# Fitting a helical minibinder to a bacterial response regulator

A protein surface that mixes oily and charged side chains poses two problems at once. A binder must cover the nonpolar groups closely enough to displace water, yet leave the charged groups either solvated or paired. The target here, a response regulator from a bacterial two-component system, presents such a surface to a 92-residue minibinder of three helices.

Target sequence: MGPFVESILLVEDDHNDEQLLRRAFNKAGIAMPVKTVRNGDEAVAYLEGESPYNNRAEHPYPGIVILDLKLPRRSGFEVLEWIRTRTNDTKLLPVVVLSSSSVAKDVNRAYSLGANSYLSKPYRSAEFMELAQKFRDYWLQINEDPFISPNVSA

Starting binder: MSAAEEEAERERERNRRANENEFFVQMLIFRLRRFLRRAREASASGASAAERAAMSAILQRILRALAEVLPFASPEQLEEVAEILREIEALQ

The predicted pose of the binder on its target:
């Protein structure tokens, strides 16, 4: 695995929500590996490379984190704050926050803690597909052949 | 749809685009930091001409993409980009 292979770390405790997001990314033509952890403590262990995530060929360091706010153990807000208080490059990690509602208070809090983007569940919204397509275009410019036809959905 | 509703929708769309562009700036900043780490490792180990050429091509692609979204960067992001570029220049 080369040093420029990017992966997505999905922090999501709900299997159904994980599968919906994986389908949306596949539909948008995103080929990046998606690695899933189920709670905030696992997210921190994954990013630190602690056991069982110490093999980076199997658990590659992510280029982006998609982070559910409602997590067991360490909450999504706590994970976000943890990321932003690191003294290494992890503090710069792009973070997309997920919520099951667009409550302005949660969105504002996520951004004030350093979230870079916000997605509402369910993952059928035009905003999600547009973001996914832009991310795919960015990734292809840097890592792969850019001539891959996008999947388009209504 | 009333004119007020149309204007509110246009405002929401503008805000969504601004957030998305700032997000892509963050992605490029993170990629630059990872690139800098690799460049330091290559400098320390005596990278081959082929390795240096590949790294230069990657840097050019990142910089090209960054130029497209840099106008949307926050002041904090602009400062980070400037610092990263100074560090890359210092390696050469």
């Amino acid at each position: 695995m080369g040093p420029f292979v990017e992966s997505i770390l999905l922090v999501e405790d709900d299997h159904n929500d994980e599968q919906l997001l994986r389908r949306a990314f596949n539909k948008a033509g995103i080929a990046m590996p998606v690695k899933t952890v189920r709670n905030g403590d696992e997210a921190v262990a994954y990013l630190e490379g602690e056991s069982p995530y110490n093999n980076r060929a199997e658990h590659p360091y992510p280029g982006i984190v998609i982070l559910d706010l409602k997590l067991p153990r360490r909450s999504g807000f706590e994970v976000l704050e943890w990321i932003r208080t690191r003294t290494n490059d992890t503090k710069l990690l792009p973070v997309v926050v997920l919520s099951s509602s667009s409550v302005a208070k949660d969105v504002n809090r996520a951004y004030s803690l350093g979230a870079n983007s916000y997605l509402s569940k369910p993952y059928r919204s035009a905003e999600f597909m547009e973001l996914a397509q832009k991310f795919r275009d960015y990734w292809l410019q840097i890592n792969e052949d850019p001539f891959i036809s996008p999947n388009v959905s209504a | 749809m009333s004119a007020a509703e149309e204007e509110a929708e246009r405002e929401r769309e503008r805000n969504r685009r601004a957030n998305e562009n700032e997000f892509f700036v963050q992605m490029l900043i993170f990629r630059l930091r990872r690139f800098l780490r690799r460049a330091r490792e290559a400098s320390a180990s005596g990278a081959s001409a082929a390795e240096r050429a590949a790294m230069s091509a990657i840097l050019q692609r990142i910089l090209r993409a960054l130029a497209e979204v840099l106008p949307f960067a926050s002041p904090e992001q602009l400062e980070e980009v400037a610092e990263i570029l100074r560090e890359i220049e210092a390696l050469q």

All structures here are models, and every effect on binding is calculated from them rather than measured. Substitutions are always in the binder, and each mutant is built from and compared with the working design, the best one so far.

## E87R

Binder E87, in helix 3, has no steady contact with the target. When its charge is reversed, predicted affinity falls, and the complex can no longer be modelled reliably. The contacts offer no explanation, and E87 stays.

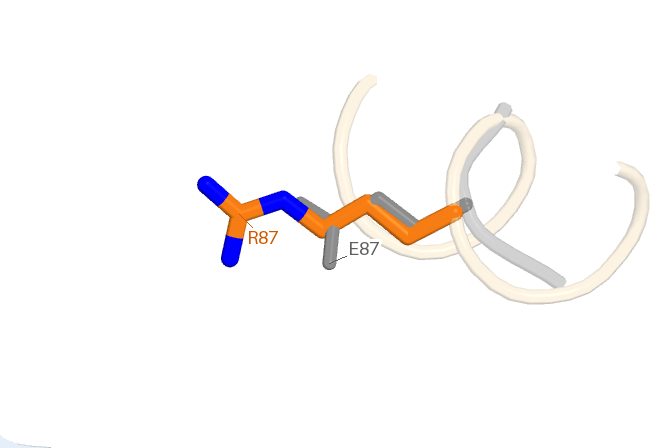
E87R overlaid on the earlier pose, with the old side chain gray and the new one orange; target residues, blue in these close-ups, are too distant to appear. These views use one predicted model apiece and draw its polar contacts as dashes; the description keeps to bonds found in a majority of the models.

## F23L+F24N+R31N

All three positions lie in helix 1. F23 rests on target P94, V96, N116 and S117, and F24 on target K134, F135 and Y138. R31 touches target I142, pairs with E6 and hydrogen-bonds to N143. Computed binding goes down, with no dependable pose. Shrinking two aromatic side chains and removing a salt bridge may cost too much at once, but the shares cannot be separated.

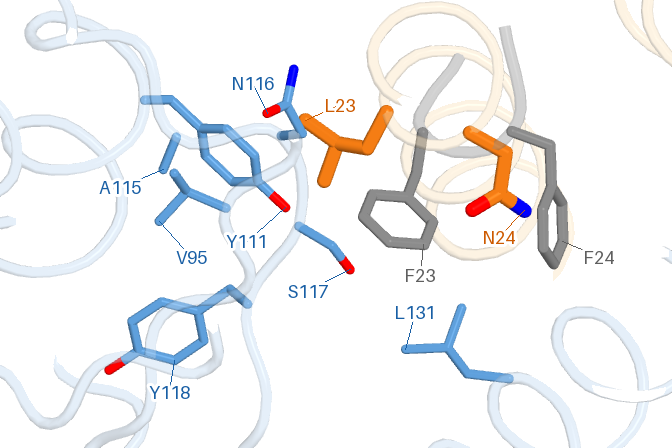
F23L and F24N overlaid on the earlier pose, near target Y111, N116, S117 and L131.

## E20K+R34Y+E80I

Binder E20 forms a salt bridge with target K134 while lying near the like-charged E130. R34 touches target Y61, and E80 touches target L92. The combination is predicted to diminish binding, and its placement is uncertain. A lysine at 20 could repel K134, though either other substitution may be responsible. The starting binder remains the working design.

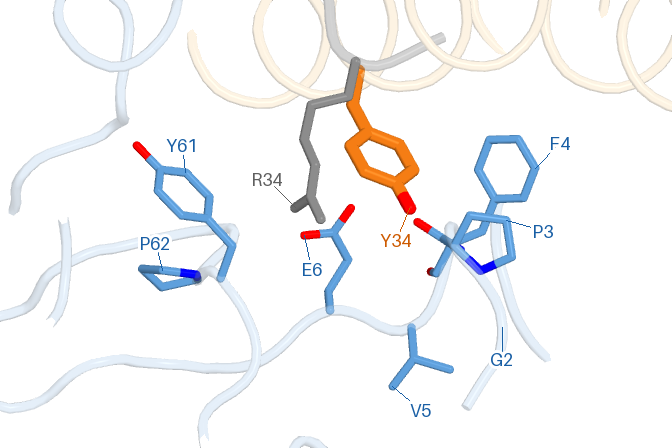
R34Y overlaid on the earlier pose, near target F4, E6, Y61 and P62.

## R33V

R33, in helix 1, lies against target D89 and L92 without forming a salt bridge. With valine here, predicted affinity rises. V33 still touches D89; elsewhere, binder R31 reaches target W139 and binder R16 loses its pairing with target E130. A short side chain may be cheaper to immobilize than a flexible, unpaired arginine. R33V is carried forward.

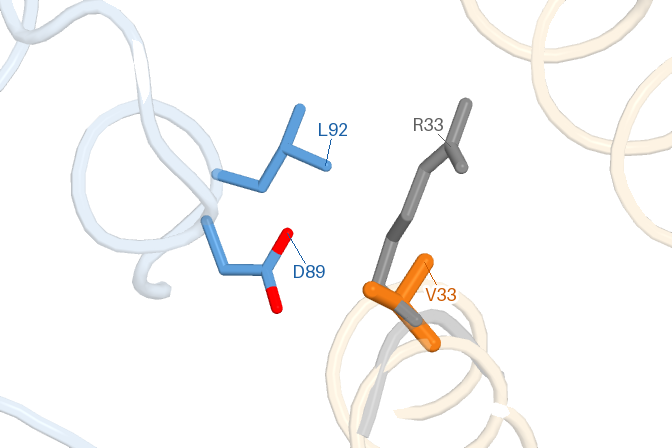
R33V beside target D89 and L92.

## E20Q+L28F+E80Q

Binder E20 now touches target L131 as well as pairing with K134. L28 contacts target I142, and E80 grazes target L92. Together the substitutions are computed to be favorable. Q20 lies along L131 and K134, F28 meets target Y138 and Q141, and Q80 settles against L92. Added aromatic surface and less charge beside leucines are both plausible causes, and none of the three can be singled out. All join the working design.

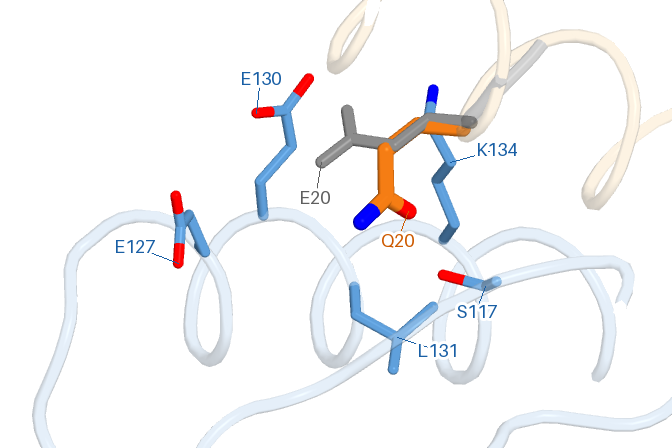
E20Q among target E127, E130, L131 and K134.

## F23L

Binder F23 spreads across target I64, P94, V96, N116, S117, L131 and F135. Leucine, now tried alone, is predicted to boost binding. L23 retains only V96 and N116, but binder Q20 gains hydrogen bonds to the target backbone at E127 and L131. The smaller side chain may let helix 1 seat better. F23L is kept, which shifts suspicion for the earlier triple mutant toward F24N or R31N, although the background differs.

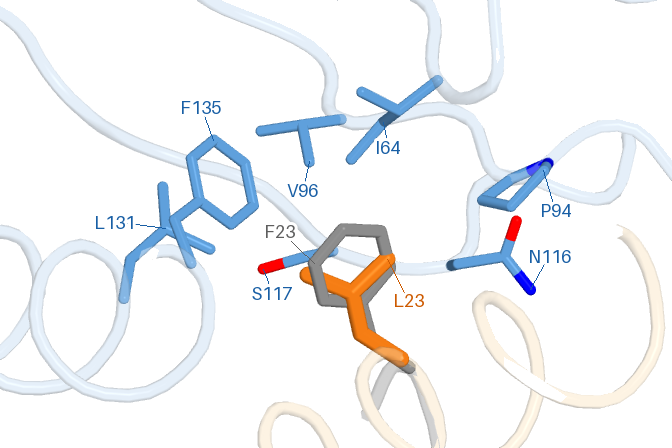
F23L among target I64, P94, V96, N116, S117, L131 and F135.

## L23Y+Q26E

Binder L23 touches target V96 and N116, while Q26 rests on target P94 and hydrogen-bonds to the backbone of L92. Predicted affinity falls sharply, and no trustworthy pose emerges. Tyrosine restores the bulk just removed and adds a hydroxyl, while glutamate cannot donate a hydrogen bond to a backbone carbonyl as glutamine can. Either could contribute, and both are discarded.

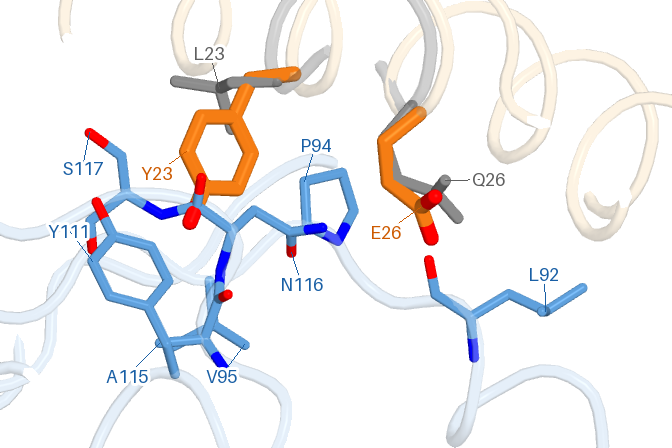
L23Y and Q26E overlaid on the earlier pose, near target L92, P94, Y111 and N116.

## F28M+A65V+E68A

Binder F28 lies on target Y138 and Q141. From helix 2, A65 also contacts Q141, and E68 brushes it. The mutant is computed to be unfavorable. M28 keeps only Y138, V65 hardly reaches Q141, and A68 has no steady partner. Weaker coverage of Q141 is a likely cause, shared among all three positions. The working design is unchanged.

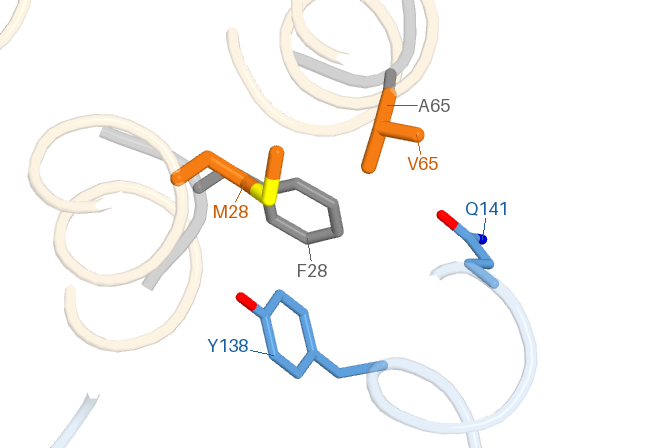
F28M and A65V beside target Y138 and Q141.

## M55L

M55, in helix 2, touches M1 at the target's amino terminus. Computed binding holds about level with leucine. L55 makes the same contact, and binder R17 gains a salt bridge to target E130. The two nonpolar side chains appear interchangeable here, and M55 stays.

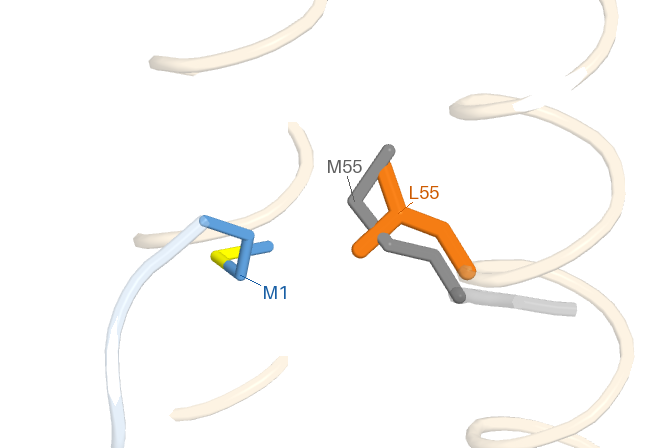
M55L beside target M1.

## R31Y

Binder R31 now contacts target F4, Y138 and I142 and forms salt bridges with E6 and D145. Tyrosine is predicted to diminish binding. The binder adopts a different pose, in which Y31 touches F4 and I142 and hydrogen-bonds to the backbone of target G63. The salt bridges are gone, and the shift suggests that a rigid ring does not fit the original arrangement. R31Y is dropped.

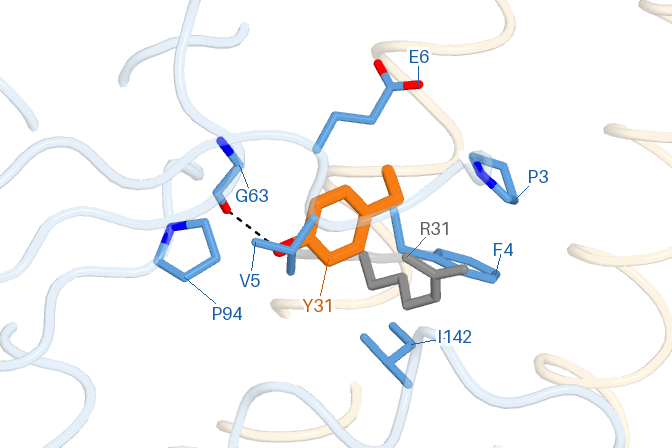
R31Y among target F4, E6, G63, P94 and I142.

## A42I

A42, late in helix 1, makes glancing contact with target M1. Isoleucine leaves predicted affinity essentially unchanged. I42 finds no steady partner, so its added surface probably goes unused, and alanine is retained.

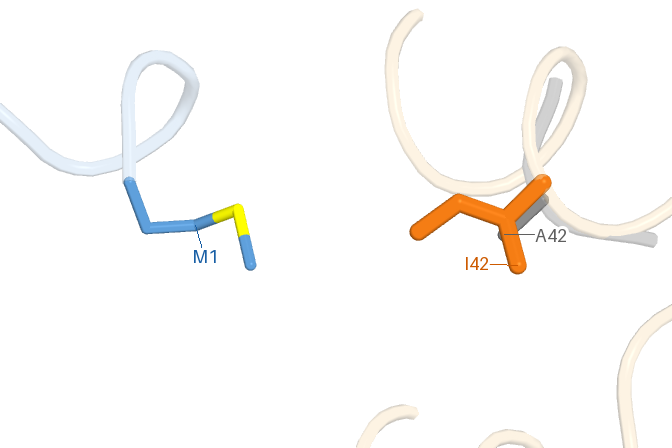
A42I near target M1.

## N19R+R31A

Binder N19 touches and hydrogen-bonds to target Y111. R31 lies against target F4, Y138 and I142, paired with E6 and D145. Computed binding goes up. R19 stays against Y111 without the hydrogen bond, and A31 touches only Y138. Binder L23 gains target S117, and binder F35 gains target F4.

The salt bridges of R31 thus seem dispensable, which favors bulk as the explanation for R31Y. Alanine may allow a closer fit, but R19 could equally supply the gain. Both substitutions enter the working design.

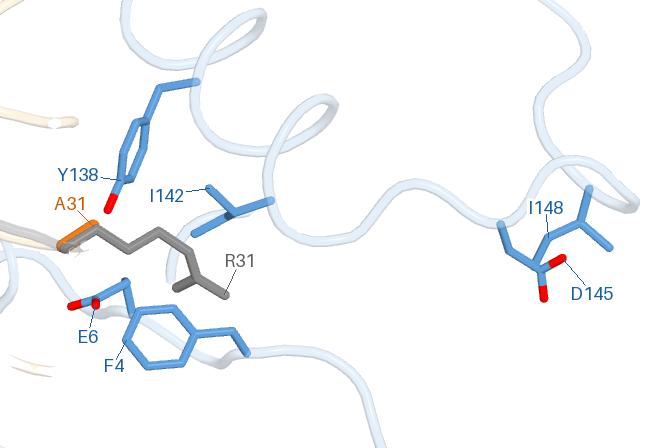
R31A among target F4, E6, Y138, I142 and D145.

## F30Y+A54T+I58F

Binder F30, in helix 1, is surrounded by target Y61, G63, D89, L92, L93 and P94. In helix 2, A54 skims target M1 and I58 skims target F4. Predicted affinity hardly moves. Y30 loses D89 and T54 has no steady contact, while F58 reaches target P3, F4 and I142. Gains and losses may cancel, and the mutant is not adopted.

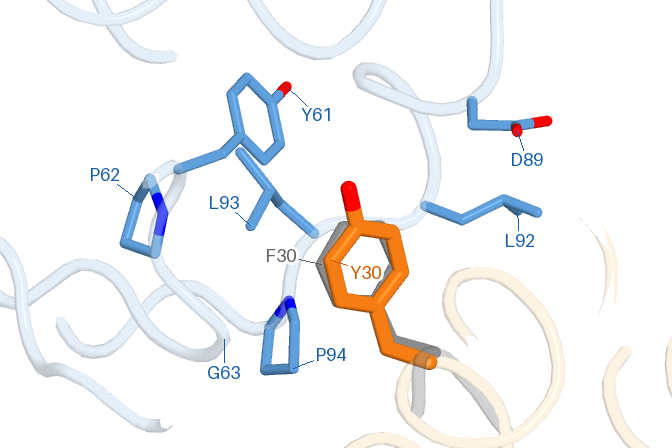
F30Y in the triple mutant, among target Y61, G63, D89, L92, L93 and P94.

## F30Y

This mutant changes only F30, the ring seated between target Y61, G63, D89 and the L92 to P94 stretch. The substitution is computed to be unfavorable. Y30 loses Y61 and D89, suggesting that the pocket accommodates a hydroxyl poorly. The preceding mutant may have offset this cost through its other substitutions, plausibly the added contacts of F58. F30 stays.

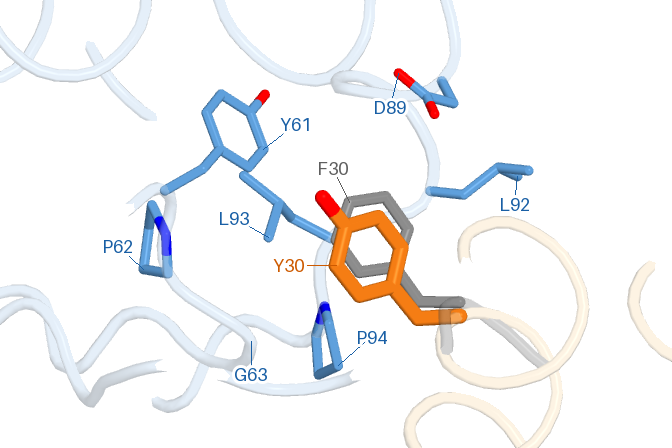
F30Y alone, among target Y61, G63, D89, L92, L93 and P94.

## M27I+E41A+E87R

Binder M27 sits against target I64, P94, F135 and Y138, whereas E41 and E87 have no steady partners. Computed binding is much the same. I27 keeps methionine's contacts, A41 remains unengaged, and R87 pairs with target D89. The nonpolar patch seems to accept isoleucine, and E87R brings no evident penalty in this company, unlike its earlier test alone. None is carried forward.

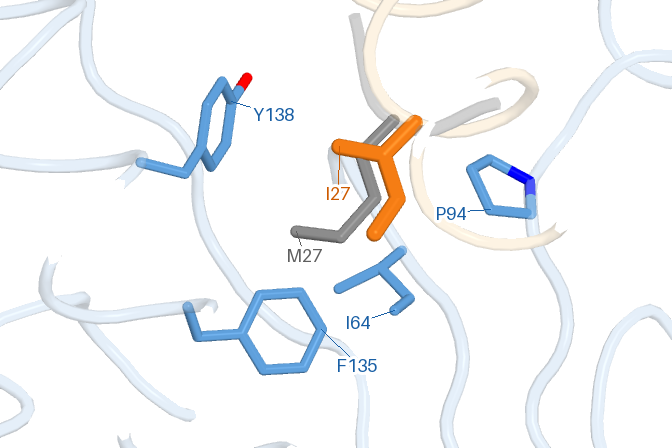
M27I among target I64, P94, F135 and Y138.

## Q20E+R37Y+M55L

Binder Q20 hydrogen-bonds to the backbone of target E127 and touches L131 and K134. R37 forms a salt bridge with target D89, and M55 only brushes target M1. No clear change in affinity is predicted. E20 regains the K134 salt bridge but loses the backbone bond and sits near the like-charged E130. Y37 and L55 lack steady contacts. Glutamate's attraction and repulsion may roughly balance, and the working design stands.

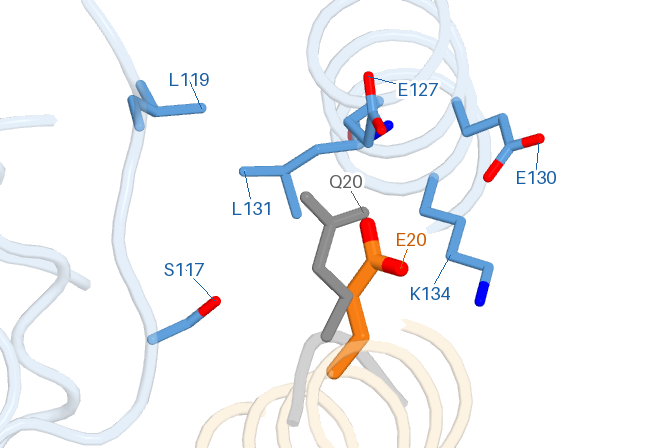
Q20E among target E127, E130, L131 and K134.

## M55L

Binder M55, now in light contact with target M1, is replaced on its own. The substitution is computed to be neutral. L55 rests on M1, and small contact gains and losses elsewhere bring no net benefit. This edge of the interface again seems tolerant, and M55 remains.

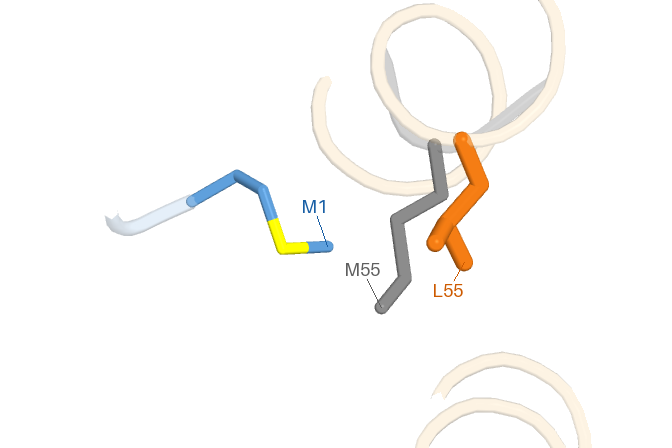
M55L next to target M1.

## E68D

E68, in helix 2, has no steady target partner in the working design. Shortening it to aspartate leaves computed binding about where it was. D68 is likewise unengaged and carries the same charge, so little change is expected. E68 is retained.

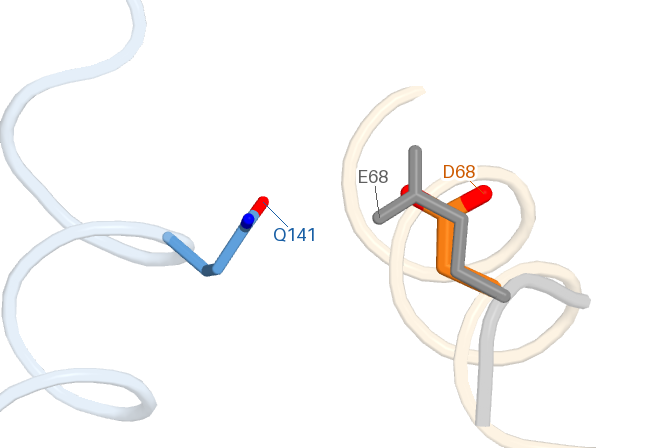
E68D near target Q141.

## What this target wants from a binder

The best design carries N19R+E20Q+F23L+L28F+R31A+R33V+E80Q. Its predicted binding is far better than that of the starting binder, and its interface is modelled with confidence.

Final binder: MSAAEEEAERERERNRRARQNELFVQMFIFALVRFLRRAREASASGASAAERAAMSAILQRILRALAEVLPFASPEQLEQVAEILREIEALQ

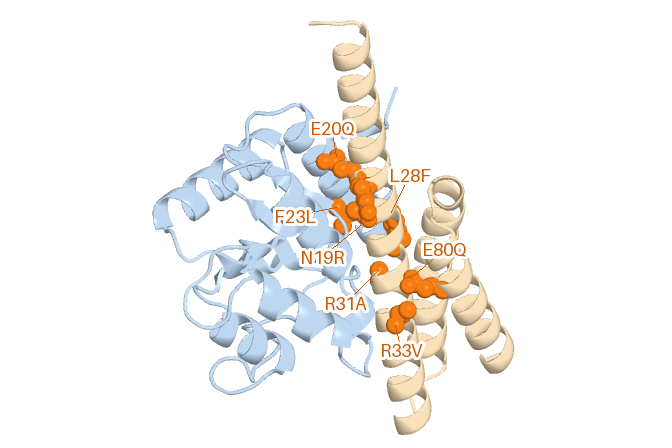
The final complex, with the target pale blue, the binder pale orange and side chains that differ from the start shown as orange spheres.

The predictions favor a nonpolar face on helix 1, with each side chain sized to its site. Binder position 30 prefers phenylalanine to tyrosine against target Y61 and L92 to P94. Position 23 prefers leucine to phenylalanine beside target V96 and N116, and position 27 takes methionine or, apparently, isoleucine against target I64, P94, F135 and Y138. Binder F24, F28 and A31 surround target Y138, while a compact valine suits position 33. The support for F24, F28 and A31 comes only from combined substitutions.

Polar groups border this face. Binder Q20 and Q26 hydrogen-bond to the target backbone, and R16, R17, R34 and R37 pair with target E127, E130, E6 and D89, respectively. Salt bridges alone are a poor guide, since some disappear with no net predicted loss.

The models discourage tyrosine at 30 or 31, and above all the pairing of tyrosine at 23 with glutamate at 26. They show little to gain from the substitutions tried at peripheral positions 42, 55 and 68. They favor a close fit along helix 1, even where that means a smaller side chain making fewer contacts.